The binder covered a lysine-rich surface made up of several helices, their neighbouring loops and a short strand. This surface belonged to an HD/PDEase domain-containing protein from a Candidatus Woesearchaeota archaeon, and the sequence used may represent a single domain. Nothing was tested at the bench: all structures and binding effects were computed.

Target: MNIEETKKFVQKAHEKQLRKYPENTPYYTHLFRVGNILSEYGFSDEVVKAGLLHDLVEDTDYELDYIKENFGDDIAKYVDFVSEDKNLPWKERKLEYIRKLFSNESPIESIAISMADKIDNLEDSKKAHEEIGDEFFKKYMGSKKYHMWNYNNYFTELEKYLLNKNNASLNEMLARLKKVLKYLNNN

Starting 65-residue minibinder: MMTRRELMEYHVRKALERGLSPAELKEEVARELGVEIDDSFEDEFIDSASRIDPDFFDFGYPRER

Structure prediction before any mutation:
């Protein structure tokens, strides 16, 4: 599948899924924005397609084998390393995601996809906070404290990981993440 | 007789069935348990809520809401 076919696929696969805020927002809009971020930073078409698919295993009945058969082994691997195990308690789930993503086995493409995902969600959170203030976290997200705990842990490990990688696109994305995290930690 | 964990999960589940917001749900569960909202309560609450509804802290609802 090319990128446009992949967009149609994920739009259909997630068609009944909504973002929590703004209300009635189709979930696939997040997937498209993740793909757009990866494209804007110059990542390959395979990385962009994996970004579009990054929630497929986590949020639908599709499994990694479907991705392997229809998109290839590389894309399936990229998605695997950004997929959470929802059977774990929440804090453990977040820590295991970070451990797996920054492990030696993880492809750098999964790092890029994870960063694009966090950029979109955090910039979306900043926009929501500008519109409705603390009610965004209180009404829709459960707890600002625990979300910030997760993102600050993620960013700490991401900085360590990138310290010696010399990747211009990832360093620009890191700076973008740092900026939005500074807003959310202070507001 | 229910353990503390089982009692927490029971009240979290009942409050989720009522459709309370996360803030309302936290306060309701604390009231039903007769405890104050402190760091220990919040840790137990978050674990229970996310175990019962894995999407509780997610940006999206489950596919079939």
């Amino acid at each position: 599948m090319n990128i446009e076919e992949t967009k149609k696929f994920v739009q259909k696969a997630h068609e009944k899924q909504l973002r929590k805020y703004p209300e009635n927002t189709p979930y696939y809009t997040h997937l498209f924005r993740v793909g757009n971020i990866l494209s804007e930073y110059g990542f390959s078409d395979e990385v962009v397609k994996a970004g579009l698919l990054h929630d497929l295993v986590e949020d639908t009945d599709y499994e990694l084998d479907y991705i392997k058969e229809n998109f290839g082994d590389d894309i399936a691997k990229y998605v695997d390393f950004v997929s959470e195990d929802k059977n774990l308690p929440w804090k453990e789930r977040k820590l295991e995601y970070i451990r797996k993503l920054f492990s030696n086995e993880s492809p750098i493409e999964s790092i890029a996809i994870s960063m694009a995902d966090k950029i979109d969600n955090l910039e979306d959170s900043k926009k929501a906070h500008e519109e409705i203030g603390d009610e965004f976290f209180k009404k829709y997200m459960g707890s600002k404290k625990y979300h910030m705990w997760n993102y600050n842990n993620y960013f700490t490990e991401l900085e360590k990981y990138l310290l010696n990688k010399n990747n211009a696109s990832l360093n620009e994305m890191l700076a973008r993440l740092k900026k939005v995290l500074k807003y959310l930690n202070n507001n | 007789m229910m353990t503390r964990r089982e009692l927490m999960e029971y009240h979290v589940r009942k409050a989720l069935e009522r459709g309370l917001s996360p803030a309302e749900l936290k306060e309701e569960v604390a009231r039903e348990l007769g405890v104050e909202i402190d760091d220990s309560f919040e840790d137990e609450f978050i674990d229970s809520a996310s175990r019962i509804d894995p999407d509780f802290f997610d940006f999206g609802y489950p596919r079939e809401r």

The binder's second helix sat against target Lys138 and Lys139, and its third lay across Trp90 and Tyr146. A loop then passed target Lys20 and led into a strand paired with Leu18. Each candidate was made from, and compared with, the best design so far, called the template.

## Candidate 1: L16R, F45Y, I52V

Binder Leu16, in the first helix, and Phe45 and Ile52, in the third, had no stable contact with the target. Carrying L16R, F45Y and I52V, the binder was predicted to attach about as firmly as before. The replacements also stayed out of the interface, which probably explained the lack of effect. The template was unchanged.

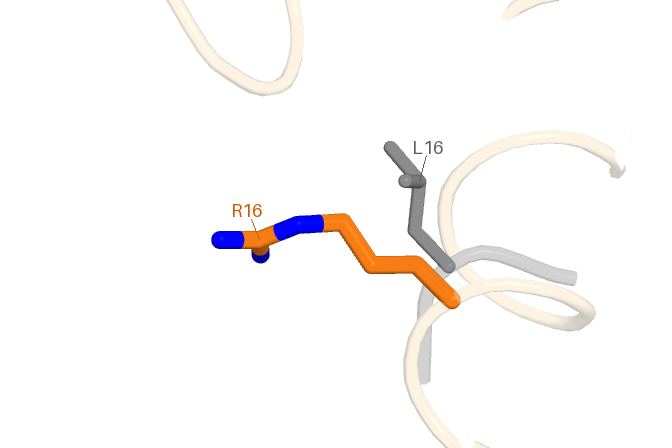
The L16R site, with no target residue near enough to draw; close-ups show old side chains in gray, new ones in orange and target residues in blue. Here and below, any dashes link polar atoms that lie close in one sampled model; only those that persist from model to model count as bonds in the text.

## Candidate 2: F57Y

Binder loop residue Phe57 packed against target Trp90, Gly142 and His147, with a backbone hydrogen bond to His147. Where F57Y was made, predicted affinity climbed. Tyrosine kept that bond and the Trp90 and Gly142 contacts, and now rested against Ser143 instead of His147. Its hydroxyl may have suited this polar edge while the ring preserved the aromatic packing. The edit entered the template.

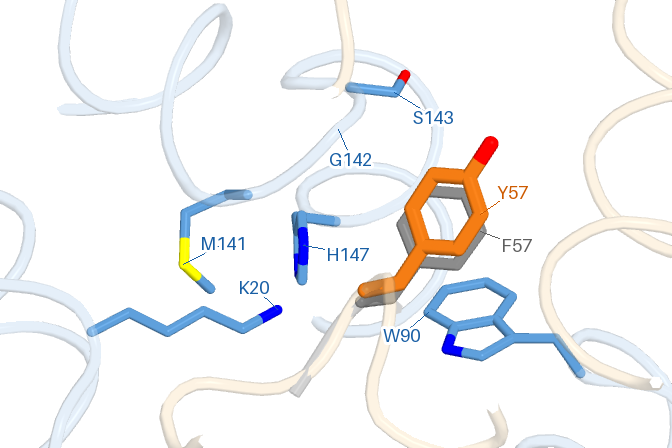
F57Y among target Trp90, Gly142, Ser143 and His147.

## Candidate 3: R63M

Binder Arg63, near the C-terminus, touched target Gln17 and Thr60 and formed a salt bridge with target Asp61. In the R63M variant, the modelled hold on the target was stronger. Met63 packed against target Lys16 and Leu18 and made a backbone hydrogen bond with Lys16. Extending the strand pairing may have been worth more than the lost salt bridge. R63M was carried forward.

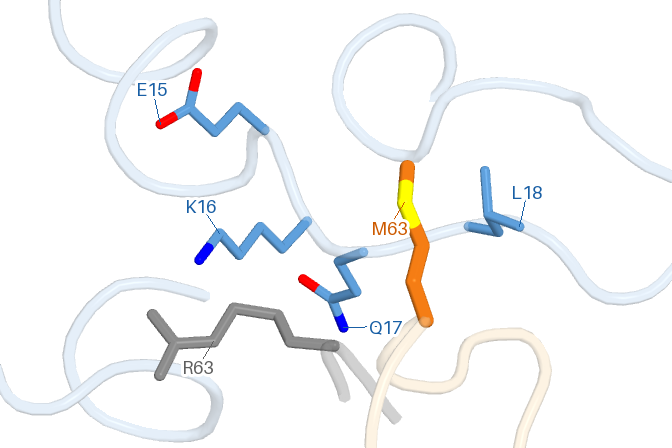
R63M beside target Lys16, Gln17 and Leu18, with the old binder laid onto the new pose.

## Candidate 4: Y61R

In the binder's strand, Tyr61 paired its backbone with target Leu18 and lay against Leu18, Arg19 and Lys20. With Y61R included, the binder was expected to underperform the template. Arg61 formed salt bridges with target Asp55, Glu58 and Asp59, close to the like charge of Lys86, and no longer paired with Leu18. The new bridges apparently did not make up for leaving the strand. The edit was dropped.

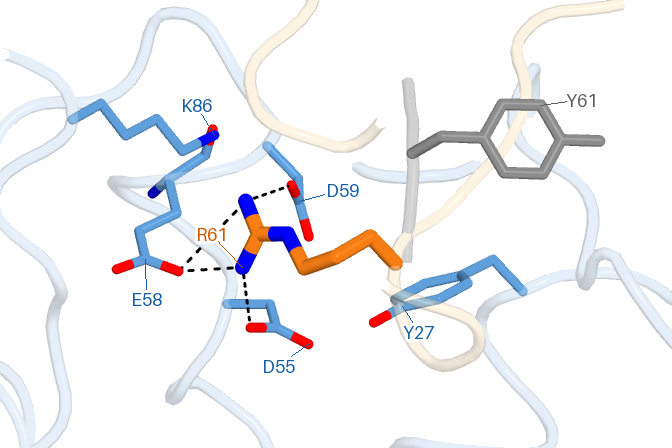
Y61R near target Asp55, Glu58, Asp59 and Lys86, with the old binder laid onto the new pose.

## Candidate 5: D55E

Binder loop residue Asp55 had a backbone hydrogen bond to target Lys20 and a salt bridge with Lys86. Predicted binding after D55E was weaker. Glutamate kept both interactions but lay near the like charge of target Asp59, and binder Met63 lost its pairing with Lys16. The longer side chain may have unsettled the loop and the strand beyond it. Asp55 was retained.

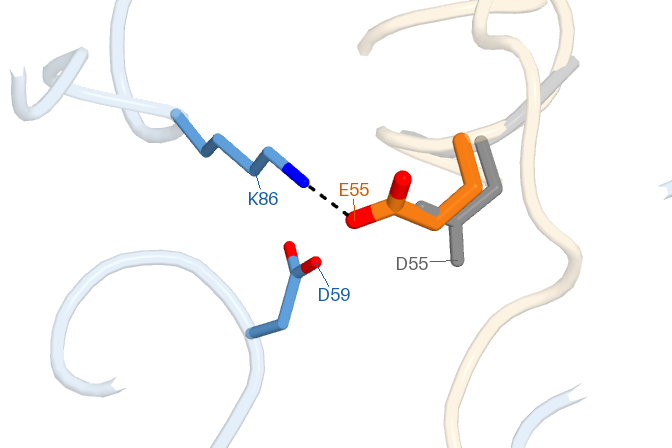
D55E with target Asp59 and Lys86.

## Candidate 6: Y61E

This edit placed an acid at binder Tyr61, which lay along target Leu18, Arg19 and Lys20. Compared with the template, Y61E produced much looser computed binding. Glu61 lost the strand pairing and, although it reached target Lys86, sat among target Glu58, Asp59 and Glu84. Repulsion from these acids probably made it costlier than arginine. The edit was discarded.

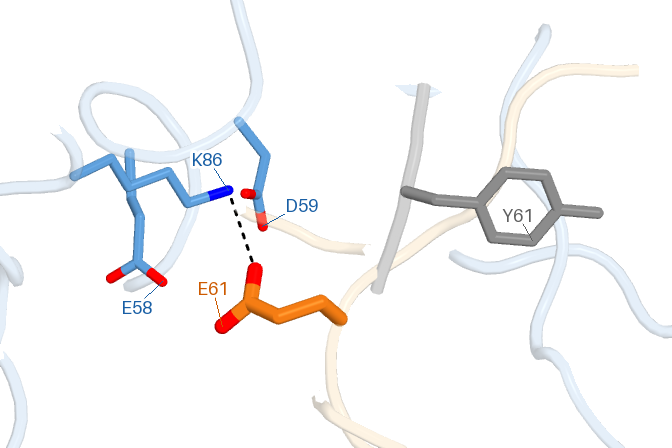
Y61E near target Glu58, Asp59 and Lys86, with the old binder laid onto the new pose.

## Candidate 7: P22A, D47T, P62Q

Binder Pro22, in the second helix, packed against target Lys139 and Gly142. Binder Asp47 only grazed Pro89, as Pro62 did Lys16 and Gln17. Carrying P22A, D47T and P62Q, the binder was predicted to attach with about equal firmness. Ala22 made a backbone hydrogen bond with target Lys139, Thr47 rested on Pro89, and Gln62 touched Gln17 and bonded to the Asp59 backbone. These contacts brought no clear net gain, and the template stood.

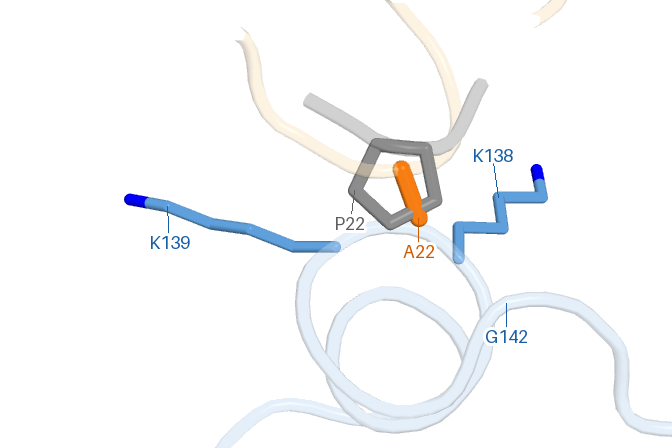
P22A beside target Lys138, Lys139 and Gly142.

## Candidate 8: S21N, D58E, Y61K

Binder Ser21 brushed target Lys139, and Tyr61 paired with Leu18. In the binder's loop, Asp58 formed salt bridges with target Lys86, Arg93 and Lys94. Where S21N, D58E and Y61K were made together, modelled affinity rose.

Asn21 packed against Lys139. Glu58 gave up Lys86, kept the other two bridges and added a hydrogen bond to Trp90. Unlike arginine or glutamate, Lys61 preserved the Leu18 pairing, and it also lay against Lys20, suggesting that staying on the strand mattered more than an aromatic ring. All three edits joined the template, though their contributions could not be separated.

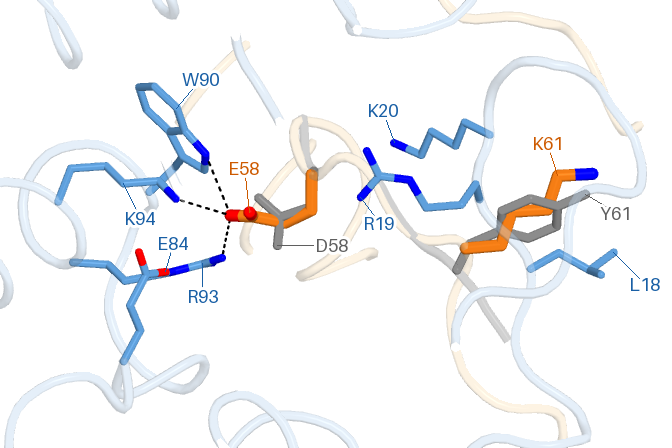
D58E and Y61K with target Leu18, Lys20, Trp90, Arg93 and Lys94.

## Candidate 9: F56Q

The only stable target contact of binder loop residue Phe56 was a backbone hydrogen bond to Lys20. In the F56Q variant, the predicted hold was much weaker. Gln56 scarcely reached Lys20, the binder shifted on the target, and binder Pro54 lost its bond to Arg93. The ring may have shaped the loop, a role its direct contacts would not reveal. Phe56 stayed.

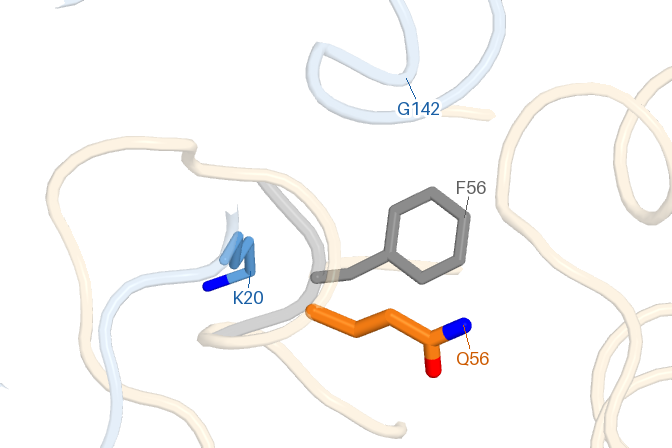
F56Q near target Lys20 and Gly142.

## Candidate 10: F56A, K61Q, E64Q

Binder Phe56 bonded through its backbone to target Lys20, Lys61 paired with Leu18, and Glu64 grazed Lys16. With F56A, K61Q and E64Q included, the binder was expected to fall far short of the template. Ala56 moved to target Met141, Gln61 left Leu18 for Lys20, Glu58 and Lys86, and Gln64 remained peripheral. Losing either the ring or the strand pairing could have been responsible. None of the edits was kept.

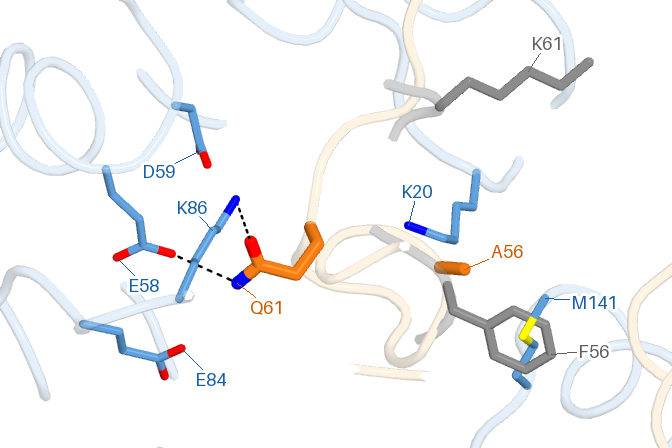
F56A and K61Q with target Lys20, Glu58, Lys86 and Met141, with the old binder laid onto the new pose.

## Candidate 11: N21S, K26I, M63R

Binder Asn21 touched target Lys139, Lys26 in the second helix bonded to the Gly142 backbone, and Met63 now lay against His14, Lys16 and Gln17. Predicted binding after N21S, K26I and M63R was about the same. Ser21 and Ile26 made little or no contact. Arg63, however, paired with target Lys16 and packed against Lys16 and Leu18, so this arrangement evidently did not require methionine. The template remained in place.

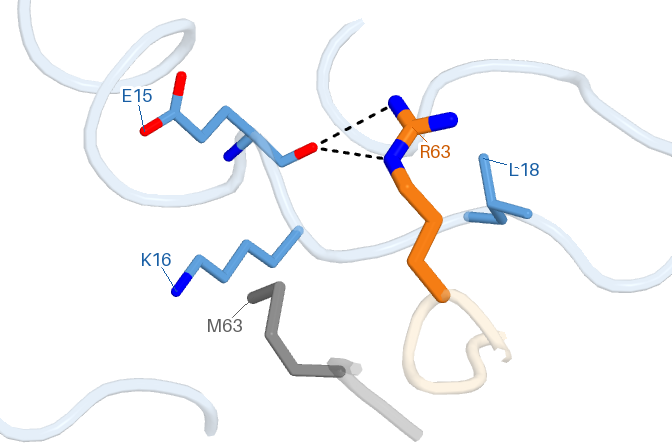
M63R beside target Glu15, Lys16 and Leu18, with the old binder laid onto the new pose.

## Candidate 12: K26L, Y57F, F59Y

Binder Lys26 bonded to target Gly142, and Tyr57 lay against Trp90, Gly142 and Ser143. Binder Phe59 packed among Arg19, Asn121 and Met141. Relative to the template, K26L, Y57F and F59Y produced looser modelled binding. Leu26 lost contact and Phe57 lost Ser143, while Tyr59 added hydrogen bonds to target Asn121 and Ser125. Reversing the favourable F57Y edit plausibly contributed, leaving the effect of Tyr59 unresolved. The set was dropped.

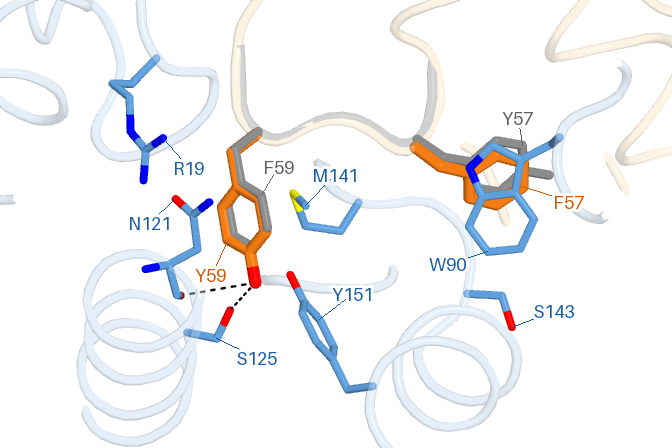
F59Y and Y57F with target Arg19, Trp90, Asn121, Ser125, Met141 and Ser143.

## Candidate 13: E42R

Binder Glu42, in the third helix, packed against target Tyr146. Carrying E42R, the binder was predicted to attach far less firmly, and no reliable placement on the target emerged. New contacts therefore could not be assigned. Glu42 had reached target Lys145 in the previous two candidates, so repulsion between arginine and that lysine was a possible cause. Glu42 was retained.

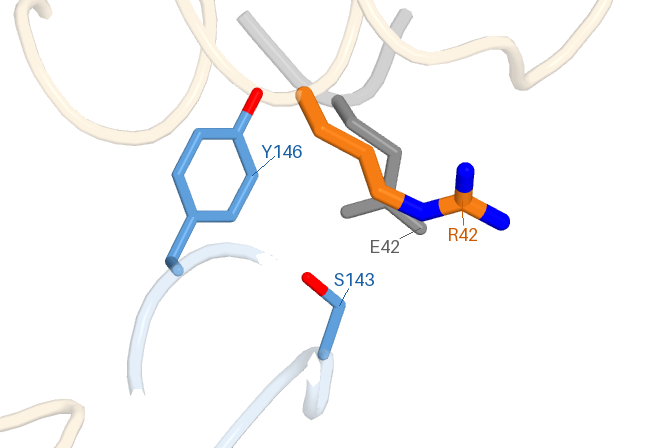
E42R near target Ser143 and Tyr146.

## Candidate 14: E42D, I46M, D47Y, Y57N

Along the binder's third helix, Glu42 touched target Tyr146, Ile46 packed against Trp90, Lys91 and Tyr146, and Asp47 skimmed Pro89. Binder Tyr57 also lay against Trp90. Where E42D, I46M, D47Y and Y57N were made, computed affinity slipped.

Asp42 gained a salt bridge with target Lys145 and Tyr47 rested on Pro89, but Met46 lost Lys91. Asn57 still touched Trp90 and bonded to the Ser143 backbone, but lost Gly142 and His147. Removal of the ring was a plausible, though unisolated, cause. The template was kept.

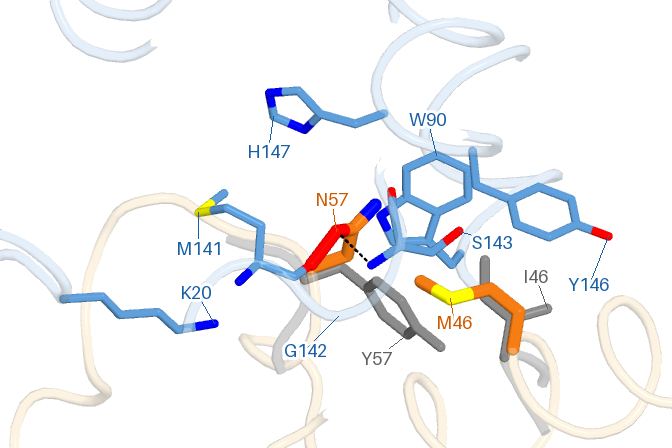
Y57N and I46M with target Trp90, Gly142, Ser143, Tyr146 and His147.

## Candidate 15: P22E, D39W, Y57L, E58M

Binder Pro22 touched target Lys139 and Gly142, and Tyr57 packed against Trp90. Binder Asp39 formed a salt bridge with Lys145, as Glu58 did with Arg93 and Lys94. In the variant with P22E, D39W, Y57L and E58M, the predicted hold was much weaker, and the binder's position was too uncertain to assign contacts. Removing two salt-bridging acids and an aromatic ring together probably cost too much. All four edits were rejected.

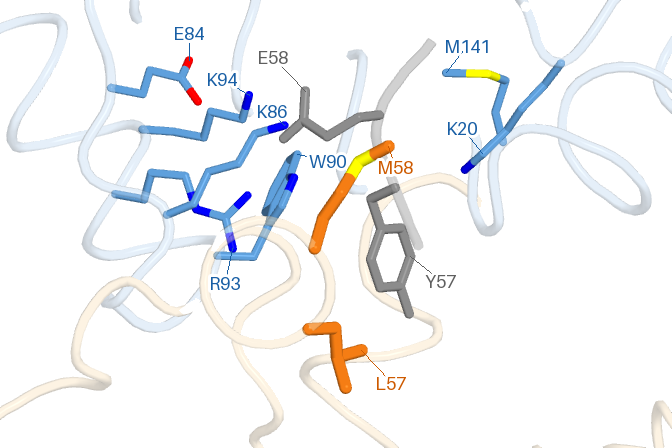
E58M and Y57L with target Trp90, Arg93 and Lys94, with the variant laid onto the earlier design's pose.

## Candidate 16: V12I, P22A, A23S, P62Q

Binder Val12 and Pro62 had no stable target contact. Binder Pro22 packed against Lys139 and Gly142, and Ala23 made a backbone hydrogen bond with Lys138. With V12I, P22A, A23S and P62Q included, the binder was expected to outbind the template.

Ile12 stayed clear of the target and Ser23 kept the Lys138 bond. Ala22, which has the backbone NH that proline lacks, bonded to Lys139. Gln62 touched target Gln17, and binder Met63 regained its pairing with Lys16. The added backbone bonds may have helped, but P22A and P62Q had brought no gain alongside D47T in candidate 7, so the cause remained open. All four edits were adopted.

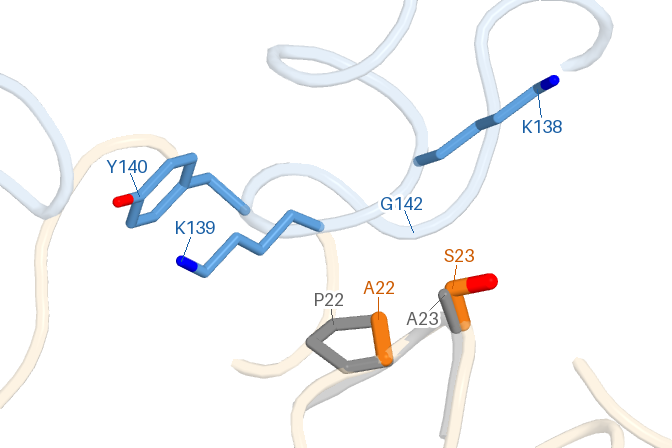
P22A and A23S beside target Lys138, Lys139, Tyr140 and Gly142.

## Final design and interface preferences

Candidate 16 was the best design overall, with a confidently modelled interface and predicted binding far stronger than at the start. It carried V12I, S21N, P22A, A23S, F57Y, D58E, Y61K, P62Q and R63M.

Final sequence: MMTRRELMEYHIRKALERGLNASELKEEVARELGVEIDDSFEDEFIDSASRIDPDFYEFGKQMER

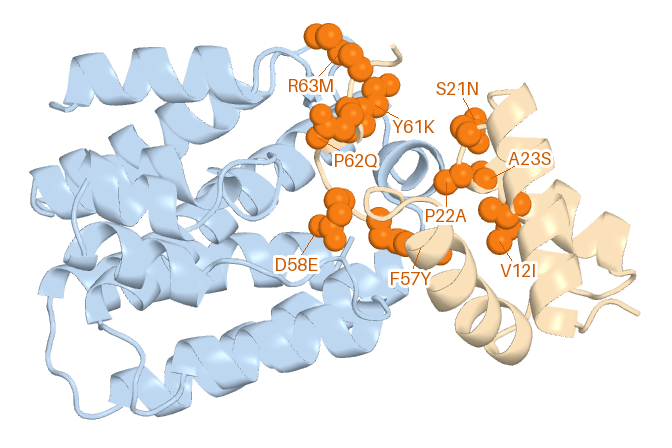
The final complex, with the target in pale blue, the binder in pale orange and side chains that differ from the start as orange spheres.

The predictions favoured an aromatic and acidic binder loop: phenylalanine at 56, tyrosine at 57 against target Trp90, aspartate at 55 facing Lys86, and an acid at 58 facing Arg93 and Lys94. Binder Phe59 packed among Arg19, Asn121 and Met141, although it was never varied alone. On the third helix, the favoured designs kept hydrophobic Ile46 against target Trp90 and Tyr146, Glu42 against Tyr146, and Asp39 and Asp43 opposite Lys145 and Lys91.

At the edges, the predictions favoured backbone pairing, from binder positions 22 and 23 to target Lys139 and Lys138, and from 61 and 63 to Leu18 and Lys16. Tyrosine or lysine at 61 kept the strand in place. The changes to avoid, by the same predictions, were arginine at 42, glutamate at 55, loss of the ring at 56 or 57, and residues at 61 that left the strand for the target's acidic patch, especially glutamate.